Designing a minibinder for an ATP synthase delta/epsilon domain

A binder at this site has to cover nonpolar side chains while finding hydrogen-bond partners for the polar groups among them. The target is the ATP synthase F1 complex delta/epsilon subunit N-terminal domain-containing protein from the Microgenomates group. Nothing here was measured: structures and outcomes alike come from computational prediction.

Target sequence: MDTLQVRIVSPKGEVFKGEATAVSSRNSVGNFDILPQHANFVTLVRSEKIVVRLISGKAVEFKYDLAIVHAGLGKVDIYTDVPEEMTAK

Starting binder, 68 residues: SNYYKFSSKKDSLEIVSRLIEAIEYRLEELEEEGDEENEEYIEYLRSLLKILKKARKNRDAFIIFLDQ

In silico complex, binder last:
Amino acid sequence: MDTLQVRIVSPKGEVFKGEATAVSSRNSVGNFDILPQHANFVTLVRSEKIVVRLISGKAVEFKYDLAIVHAGLGKVDIYTDVPEEMTAK
Amino acid sequence: SNYYKFSSKKDSLEIVSRLIEAIEYRLEELEEEGDEENEEYIEYLRSLLKILKKARKNRDAFIIFLDQ
């Protein structure tokens, strides 16, 4: 079974680490799903739920004012609480 | 405004470069201060910077809100 290694990191430390079958959220383009055979990308998620589907079948939800999501090489790294001034202009 | 801009490949590289520069500037400030209580935040910024630089080198797609 193909899986994703998901890591959620805040300025104060790691929030979550685990295996998942999917990560779903919404960005400026629309809804997106990250599956194990995904394209590589970086996006911003602003005030939208980030849903991590665990290998158990359970889904956990996270929500942050601003997060950067990087998907690549079977990994999803989510950086929470990105200061707004870094994304301005 | 309540719009977002779908970035072209060139625009995406410019946006990610500005973000990298902002993080680098913030790191310089924090490292110059030398305050131990900022150590976790410095590690967070360094990790984020590494991811963004790798994504830029690899030409990953970027979708970043600029405004409203």

The binder's first helix initially lies against target M86 and K89, its second crosses target P11, I68 and Y79, and a short strand pairs with target V42 and L44. Every mutation is in the binder, and each mutant is compared with the baseline, the best design so far.

1. Does D60T/I63G improve or worsen binding? It worsens predicted binding. At the end of the second helix, D60 touches target N40 and hydrogen-bonds to target H70; threonine does neither. In the strand, G63 keeps the backbone bond to target V42 but loses those to T43 and L44, and the binder shifts. Glycine's flexibility may loosen the strand, though either mutation could be responsible.

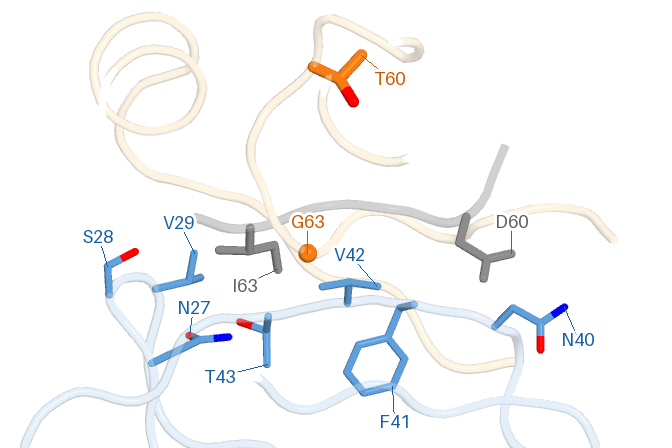
I63G and D60T near target N40, V42 and T43, with old side chains gray, new ones orange and target residues blue. Only one of the repeated predictions is pictured each time, with dashes for its possible hydrogen bonds; the discussion ignores those that don't recur across predictions.

2. Is I51Y/K54H likely to strengthen binding? No, it is predicted to weaken it greatly. In the second helix, I51 rests against target H70 and Y79, while K54 has no lasting contact. The mutant cannot be placed reliably, so crowding of those target rings by the larger tyrosine is only a possibility.

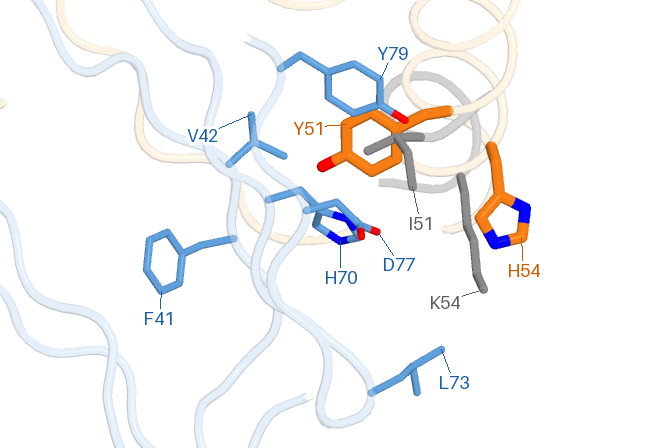
I51Y and K54H with target V42, H70, L73 and Y79.

3. Does L48Y/F62W render the binder less effective? Yes, much less effective in the model. L48 in the second helix meets target I68 and Y79, and loop residue F62 covers target V42. Both replacements add bulk, which these nonpolar contacts may not accommodate, but no dependable complex emerges to confirm that.

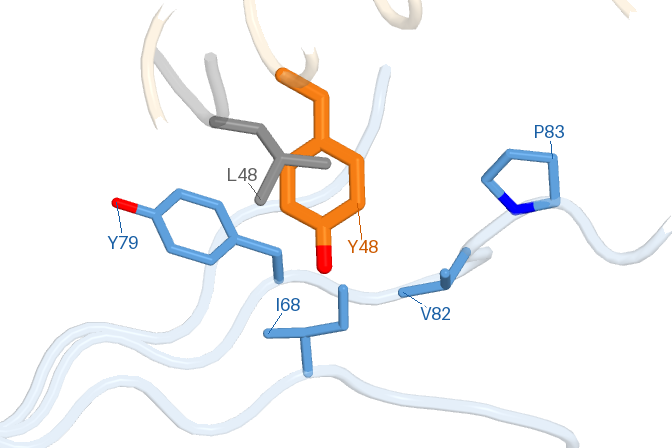
L48Y with target I68, Y79, V82 and P83.

4. Does Y4M/Y44E make the association less stable? Yes, the predicted association is far less stable. Loop residue Y4 has no steady partner, but Y44 in the second helix lies against target V9, S10, P11 and Y79 and hydrogen-bonds to the target T80 backbone. The mutant's placement is uncertain; a charged glutamate is plausibly a poor substitute for a broad ring here.

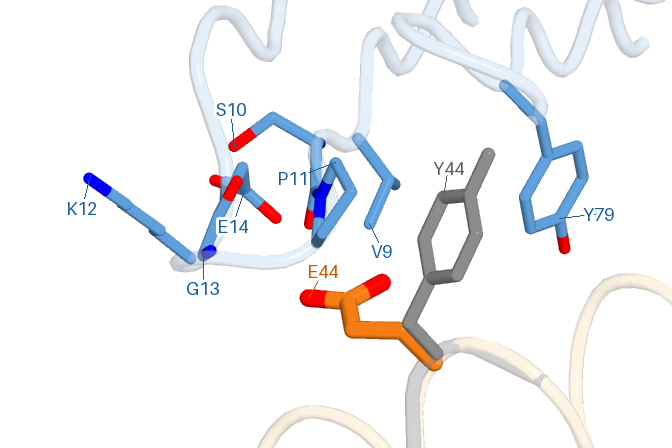
Y44E, overlaid on the earlier design's pose, with target V9, S10, P11 and Y79.

5. Does R18K/Y44V improve or worsen binding? It sharply worsens predicted binding. R18 in the first helix touches target K89 and bonds to its backbone. Lysine keeps the charge with less reach, while valine at 44 lacks both the ring and the hydroxyl of tyrosine. Lost surface coverage may matter, although the model settles on no clear arrangement.

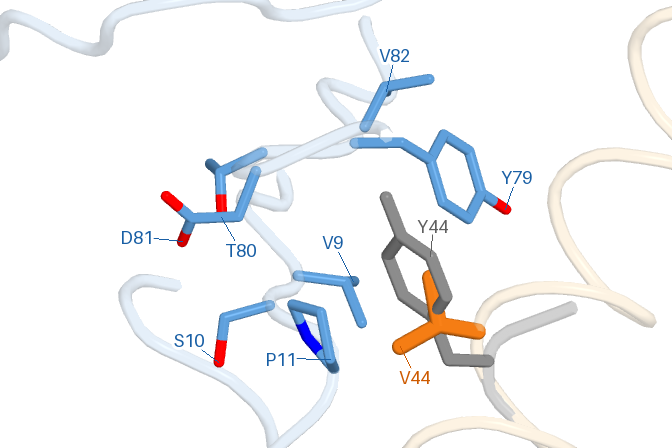
Y44V, overlaid on the earlier design's pose, with target V9, P11, Y79 and T80.

6. Is R18A/F62L likely to strengthen binding? No, weaker binding is expected. A18 gives up the contact with target K89, L62 only grazes target V42, and binder D60 no longer rests on target N40. Both side chains shrink and both lose contact, so the cost cannot be assigned to either alone.

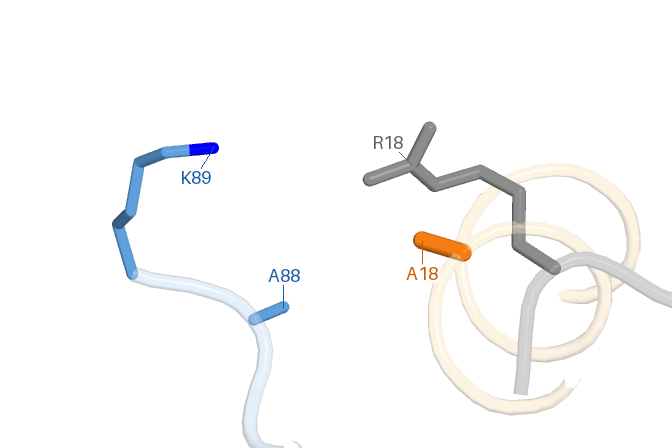
R18A with target A88 and K89.

7. Does Y44W/F65N render the binder less effective? No, it is predicted to be more effective, and it becomes the baseline. W44 retains the contacts with target V9, S10, P11 and Y79, adds V82 and P83, and hydrogen-bonds to the target backbone at V9 instead of T80. Strand residue 65 loses its contact with target S28, and binder R18 its bond to target K89. The larger indole ring may outweigh these losses, though its effect is not isolated.

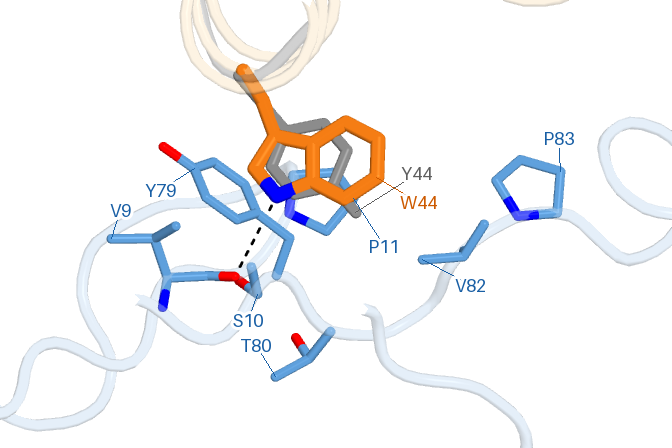
Y44W with target V9, P11, Y79, V82 and P83.

8. Does Y41F/W44V make the association less stable? Yes, computed stability falls steeply. Y41 in the second helix leans on target P11, and phenylalanine removes only its hydroxyl. Valine removes the whole indole that spans target V9, P11 and P83. That seems the likelier cause, but the mutant has no trustworthy bound structure.

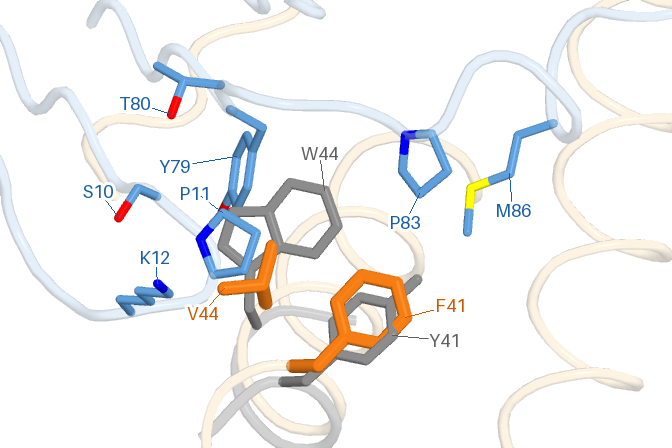
W44V and Y41F, overlaid on the earlier design's pose, with target P11, Y79 and P83.

9. Does L19T/Y41E/I63E improve or worsen binding? It greatly worsens modelled binding. E41 loses target P11, and E63 loses the faint contacts that isoleucine has with target F41 and V42. The binder shifts, taking first-helix residue 19 from target M86 and T87 to L44. Binder W44 also loses its bond to target V9 and its contact with P83, suggesting disruption well beyond the mutated positions.

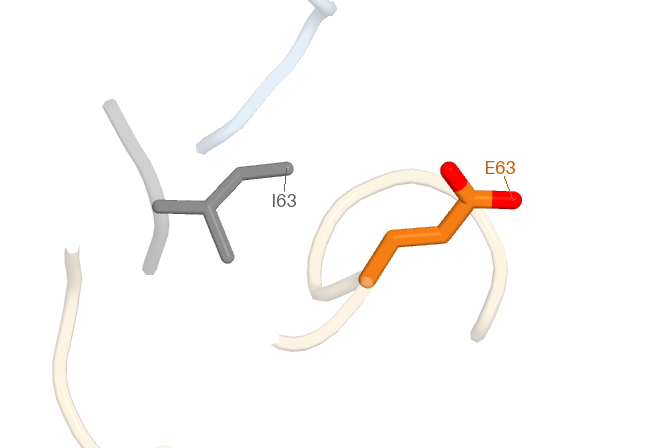
I63E, with the old binder overlaid on the new pose and no target residue close enough to draw.

10. Is F62E/Q68P likely to strengthen binding? No, the prediction is for weaker binding. The binder shifts, and E62 takes over the backbone bond to target V42 from binder A61. The phenyl ring's cover of that valine is gone, which may explain the decline. Terminal residue 68 has no steady contact before or after.

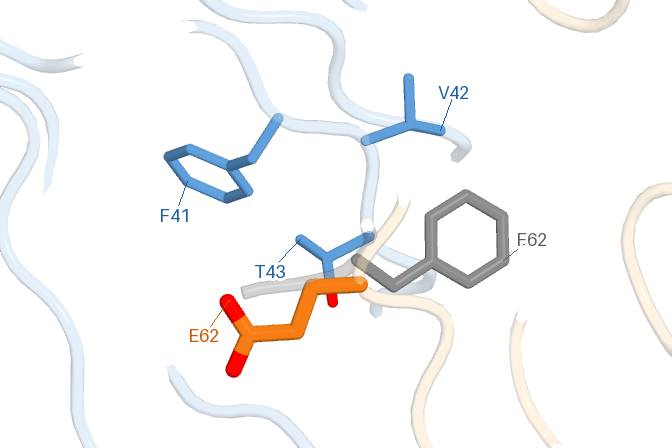
F62E with target F41, V42 and T43.

11. Does A22E/F62W render the binder less effective? Yes, it is predicted to be far less effective. Glutamate puts a negative charge where A22, in the first helix, meets target M86, and tryptophan enlarges the ring beside target V42. As in mutant 3, no reliable complex results. Tryptophan may fit badly at 62, but both times another mutation accompanies it.

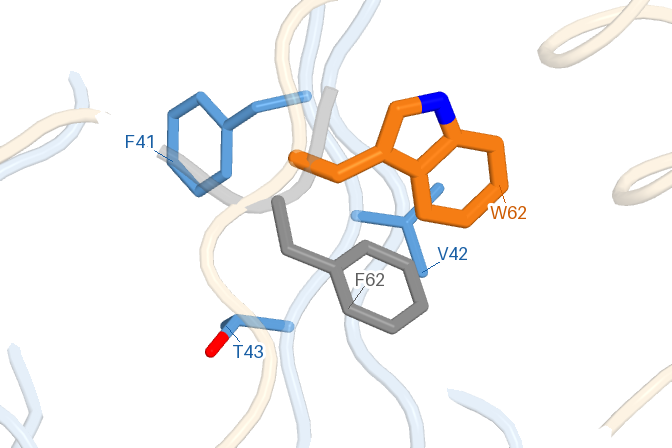
F62W with target F41, V42 and T43.

12. Does A22K/F62Y/I63E make the association less stable? No, the modelled association becomes far more stable, and this is the new baseline. K22 keeps the contact with target M86 and reaches the target backbone at E85 and A88, as suits a long hydrogen-bond donor. Y62 settles against target N40, F41 and H70, hydrogen-bonding to the histidine. E63 touches target F41 and pairs with the backbone of target N40 and V42. In the shifted pose, binder E40 meets target K12 and binder Y41 gains a backbone bond to target P11. I63E also appears in mutant 9, so its value probably depends on the accompanying mutations.

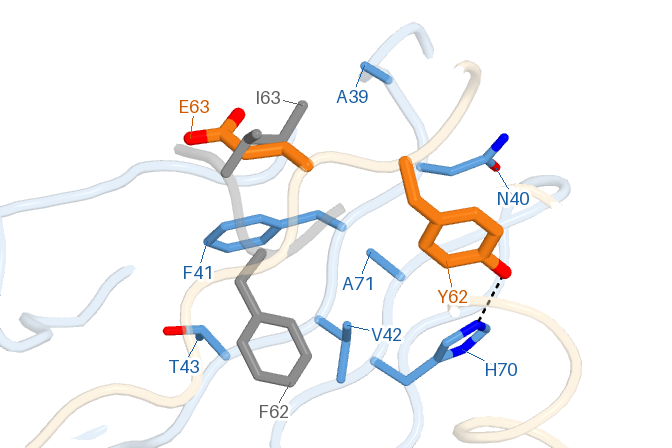
I63E and F62Y with target N40, F41, V42 and H70.

13. Does L48M/E63K/L66E improve or worsen binding? It severely worsens predicted binding. M48 preserves the contacts with target I68 and Y79, and K63 keeps its backbone bonds but leaves target F41. Loop residue L66 covers target V42, T43 and L44, whereas glutamate merely brushes target N27, V29 and F41. Links to target E85, K12 and the P11 backbone also go. Uncovering a largely nonpolar patch may be costly, as may reversing the charge at 63.

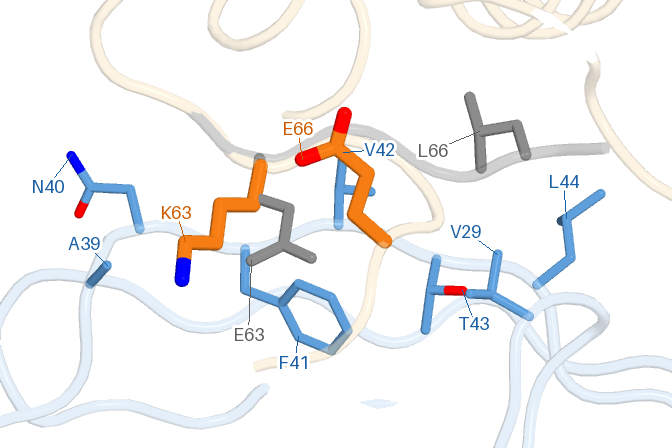
E63K and L66E with target F41, V42, T43 and L44.

14. Is E40L/I51A likely to strengthen binding? No, it is expected to weaken it. Both second-helix positions keep their partners: target K12 for L40, and target H70 and Y79 for A51. However, the binder moves, and despite new contacts elsewhere, Y62 loses its bond to target H70 and A61 its bond to target N40. The smaller alanine may let the helix settle differently, at the expense of the following loop.

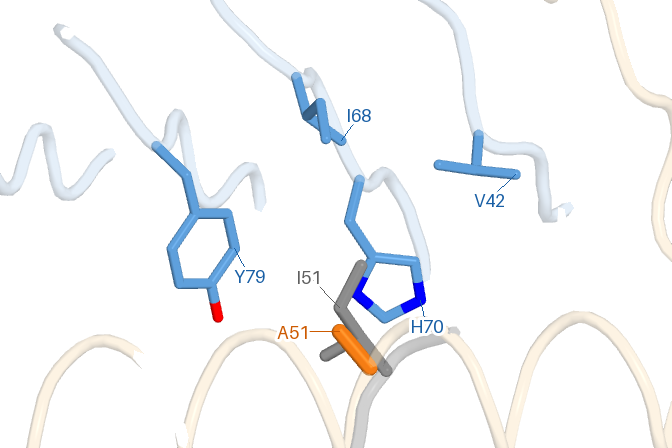
I51A with target V42, I68, H70 and Y79.

15. Does A61D/L66M render the binder less effective? No, the model finds it more effective, and both mutations join the baseline. At the end of the second helix, D61 keeps alanine's backbone bond to target N40. M66 still covers target V42, T43 and L44 and now reaches I68. Methionine's longer, flexible chain offers a plausible explanation, though aspartate may also contribute.

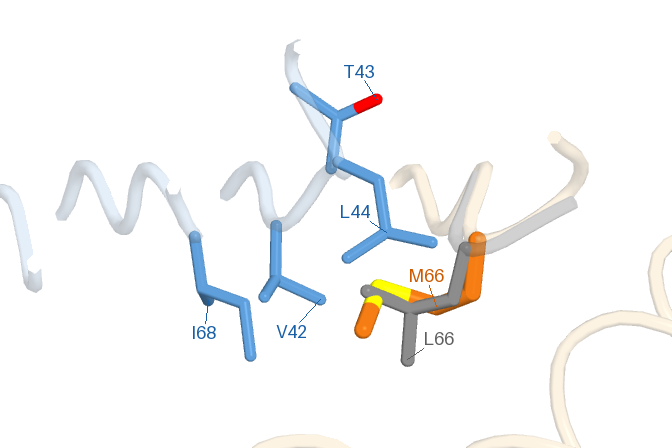
L66M with target V42, T43, L44 and I68.

16. Does L19N/L45V/D67Y make the association less stable? Yes, predicted stability drops. Residue 19 trades target M86 for contact with target T87 and a bond to the A88 backbone. V45 in the second helix now rests on target M86, while loop residue 67 stays marginal. Binder K22 loses its bond to target E85, and the links to target K12 and the P11 backbone disappear. The new contacts apparently fail to repay these losses.

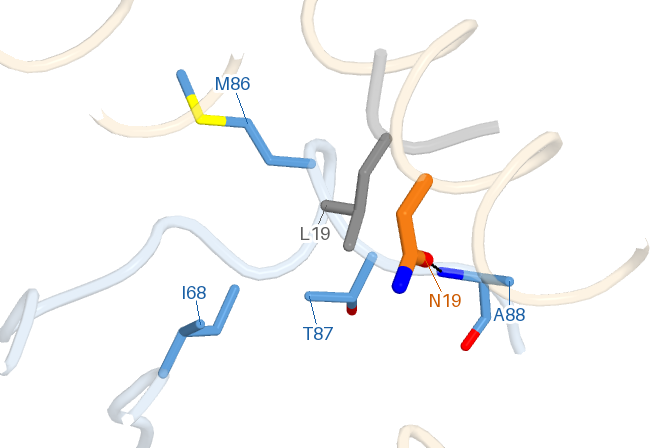
L19N with target M86, T87 and A88.

17. Does W44V/D61G/M66L improve or worsen binding? It worsens computed binding by a wide margin. V44 only skims target V9, S10, P11 and Y79, without the indole's hydrogen bond or its reach to target V82 and P83. G61 keeps the bond to target N40, while L66 falls short of target I68. Together with mutants 5 and 8, this suggests that valine is too small at 44.

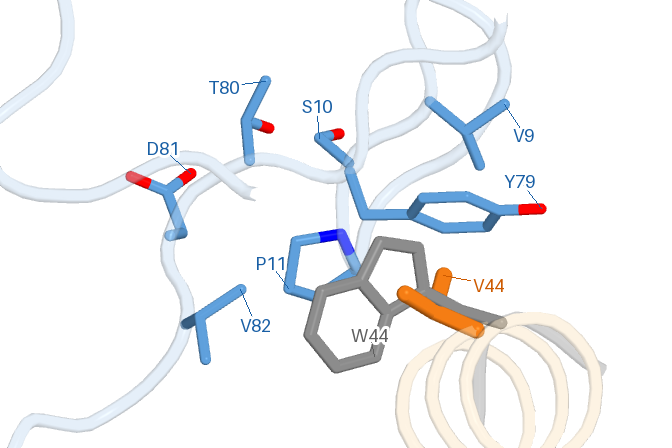
W44V with target V9, S10, P11, Y79 and V82.

18. Is Y41L/W44R/D61V likely to strengthen binding? No, much weaker binding is predicted. Both rings beside target P11 are removed, and a branched side chain replaces D61, whose backbone bonds to target N40. No convincing bound arrangement remains. Arginine is large but charged and flexible, so size alone may not suffice at 44.

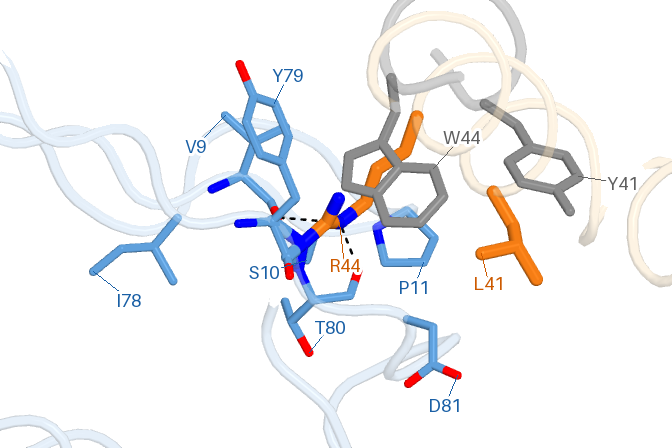
W44R and Y41L with target V9, S10, P11 and Y79.

The best design overall is mutant 15, which carries A22K/Y44W/A61D/F62Y/I63E/F65N/L66M and is predicted to bind far better than the start.

Final sequence: SNYYKFSSKKDSLEIVSRLIEKIEYRLEELEEEGDEENEEYIEWLRSLLKILKKARKNRDDYEINMDQ

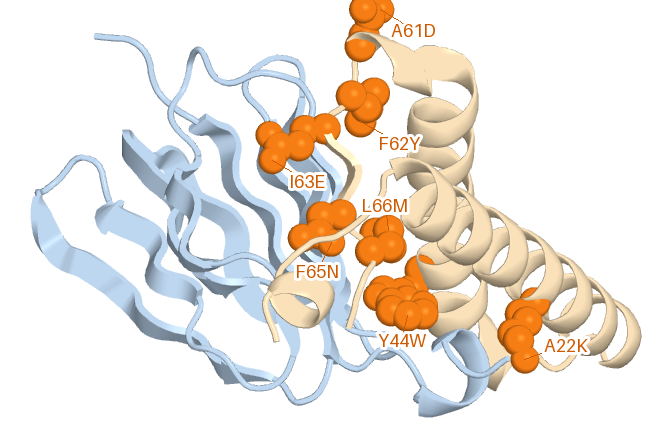
The final complex, with the target pale blue, the binder pale orange and side chains that differ from the start as orange spheres.

The predictions favor a broad aromatic side chain at binder position 44, preferably tryptophan, covering the target surface around V9, P11, Y79 and P83, with binder Y41 beside target P11. They favor aliphatic residues at 48 and 51 against target I68, H70 and Y79. Around target M86, the preferred combination is nonpolar L19 and I23 with a lysine at 22 that reaches the target backbone.

Along target N40 to L44, the favored design pairs backbone with backbone through E63 and N65, flanked by a tyrosine at 62 that bonds to target H70 and a methionine at 66 that reaches target I68. Because mutations always come in groups, these individual preferences are inferences. The predictions argue against small or charged residues at 44, tyrosine at 48 or 51, tryptophan or loss of the ring at 62, glycine at 63 and a negative charge at 66.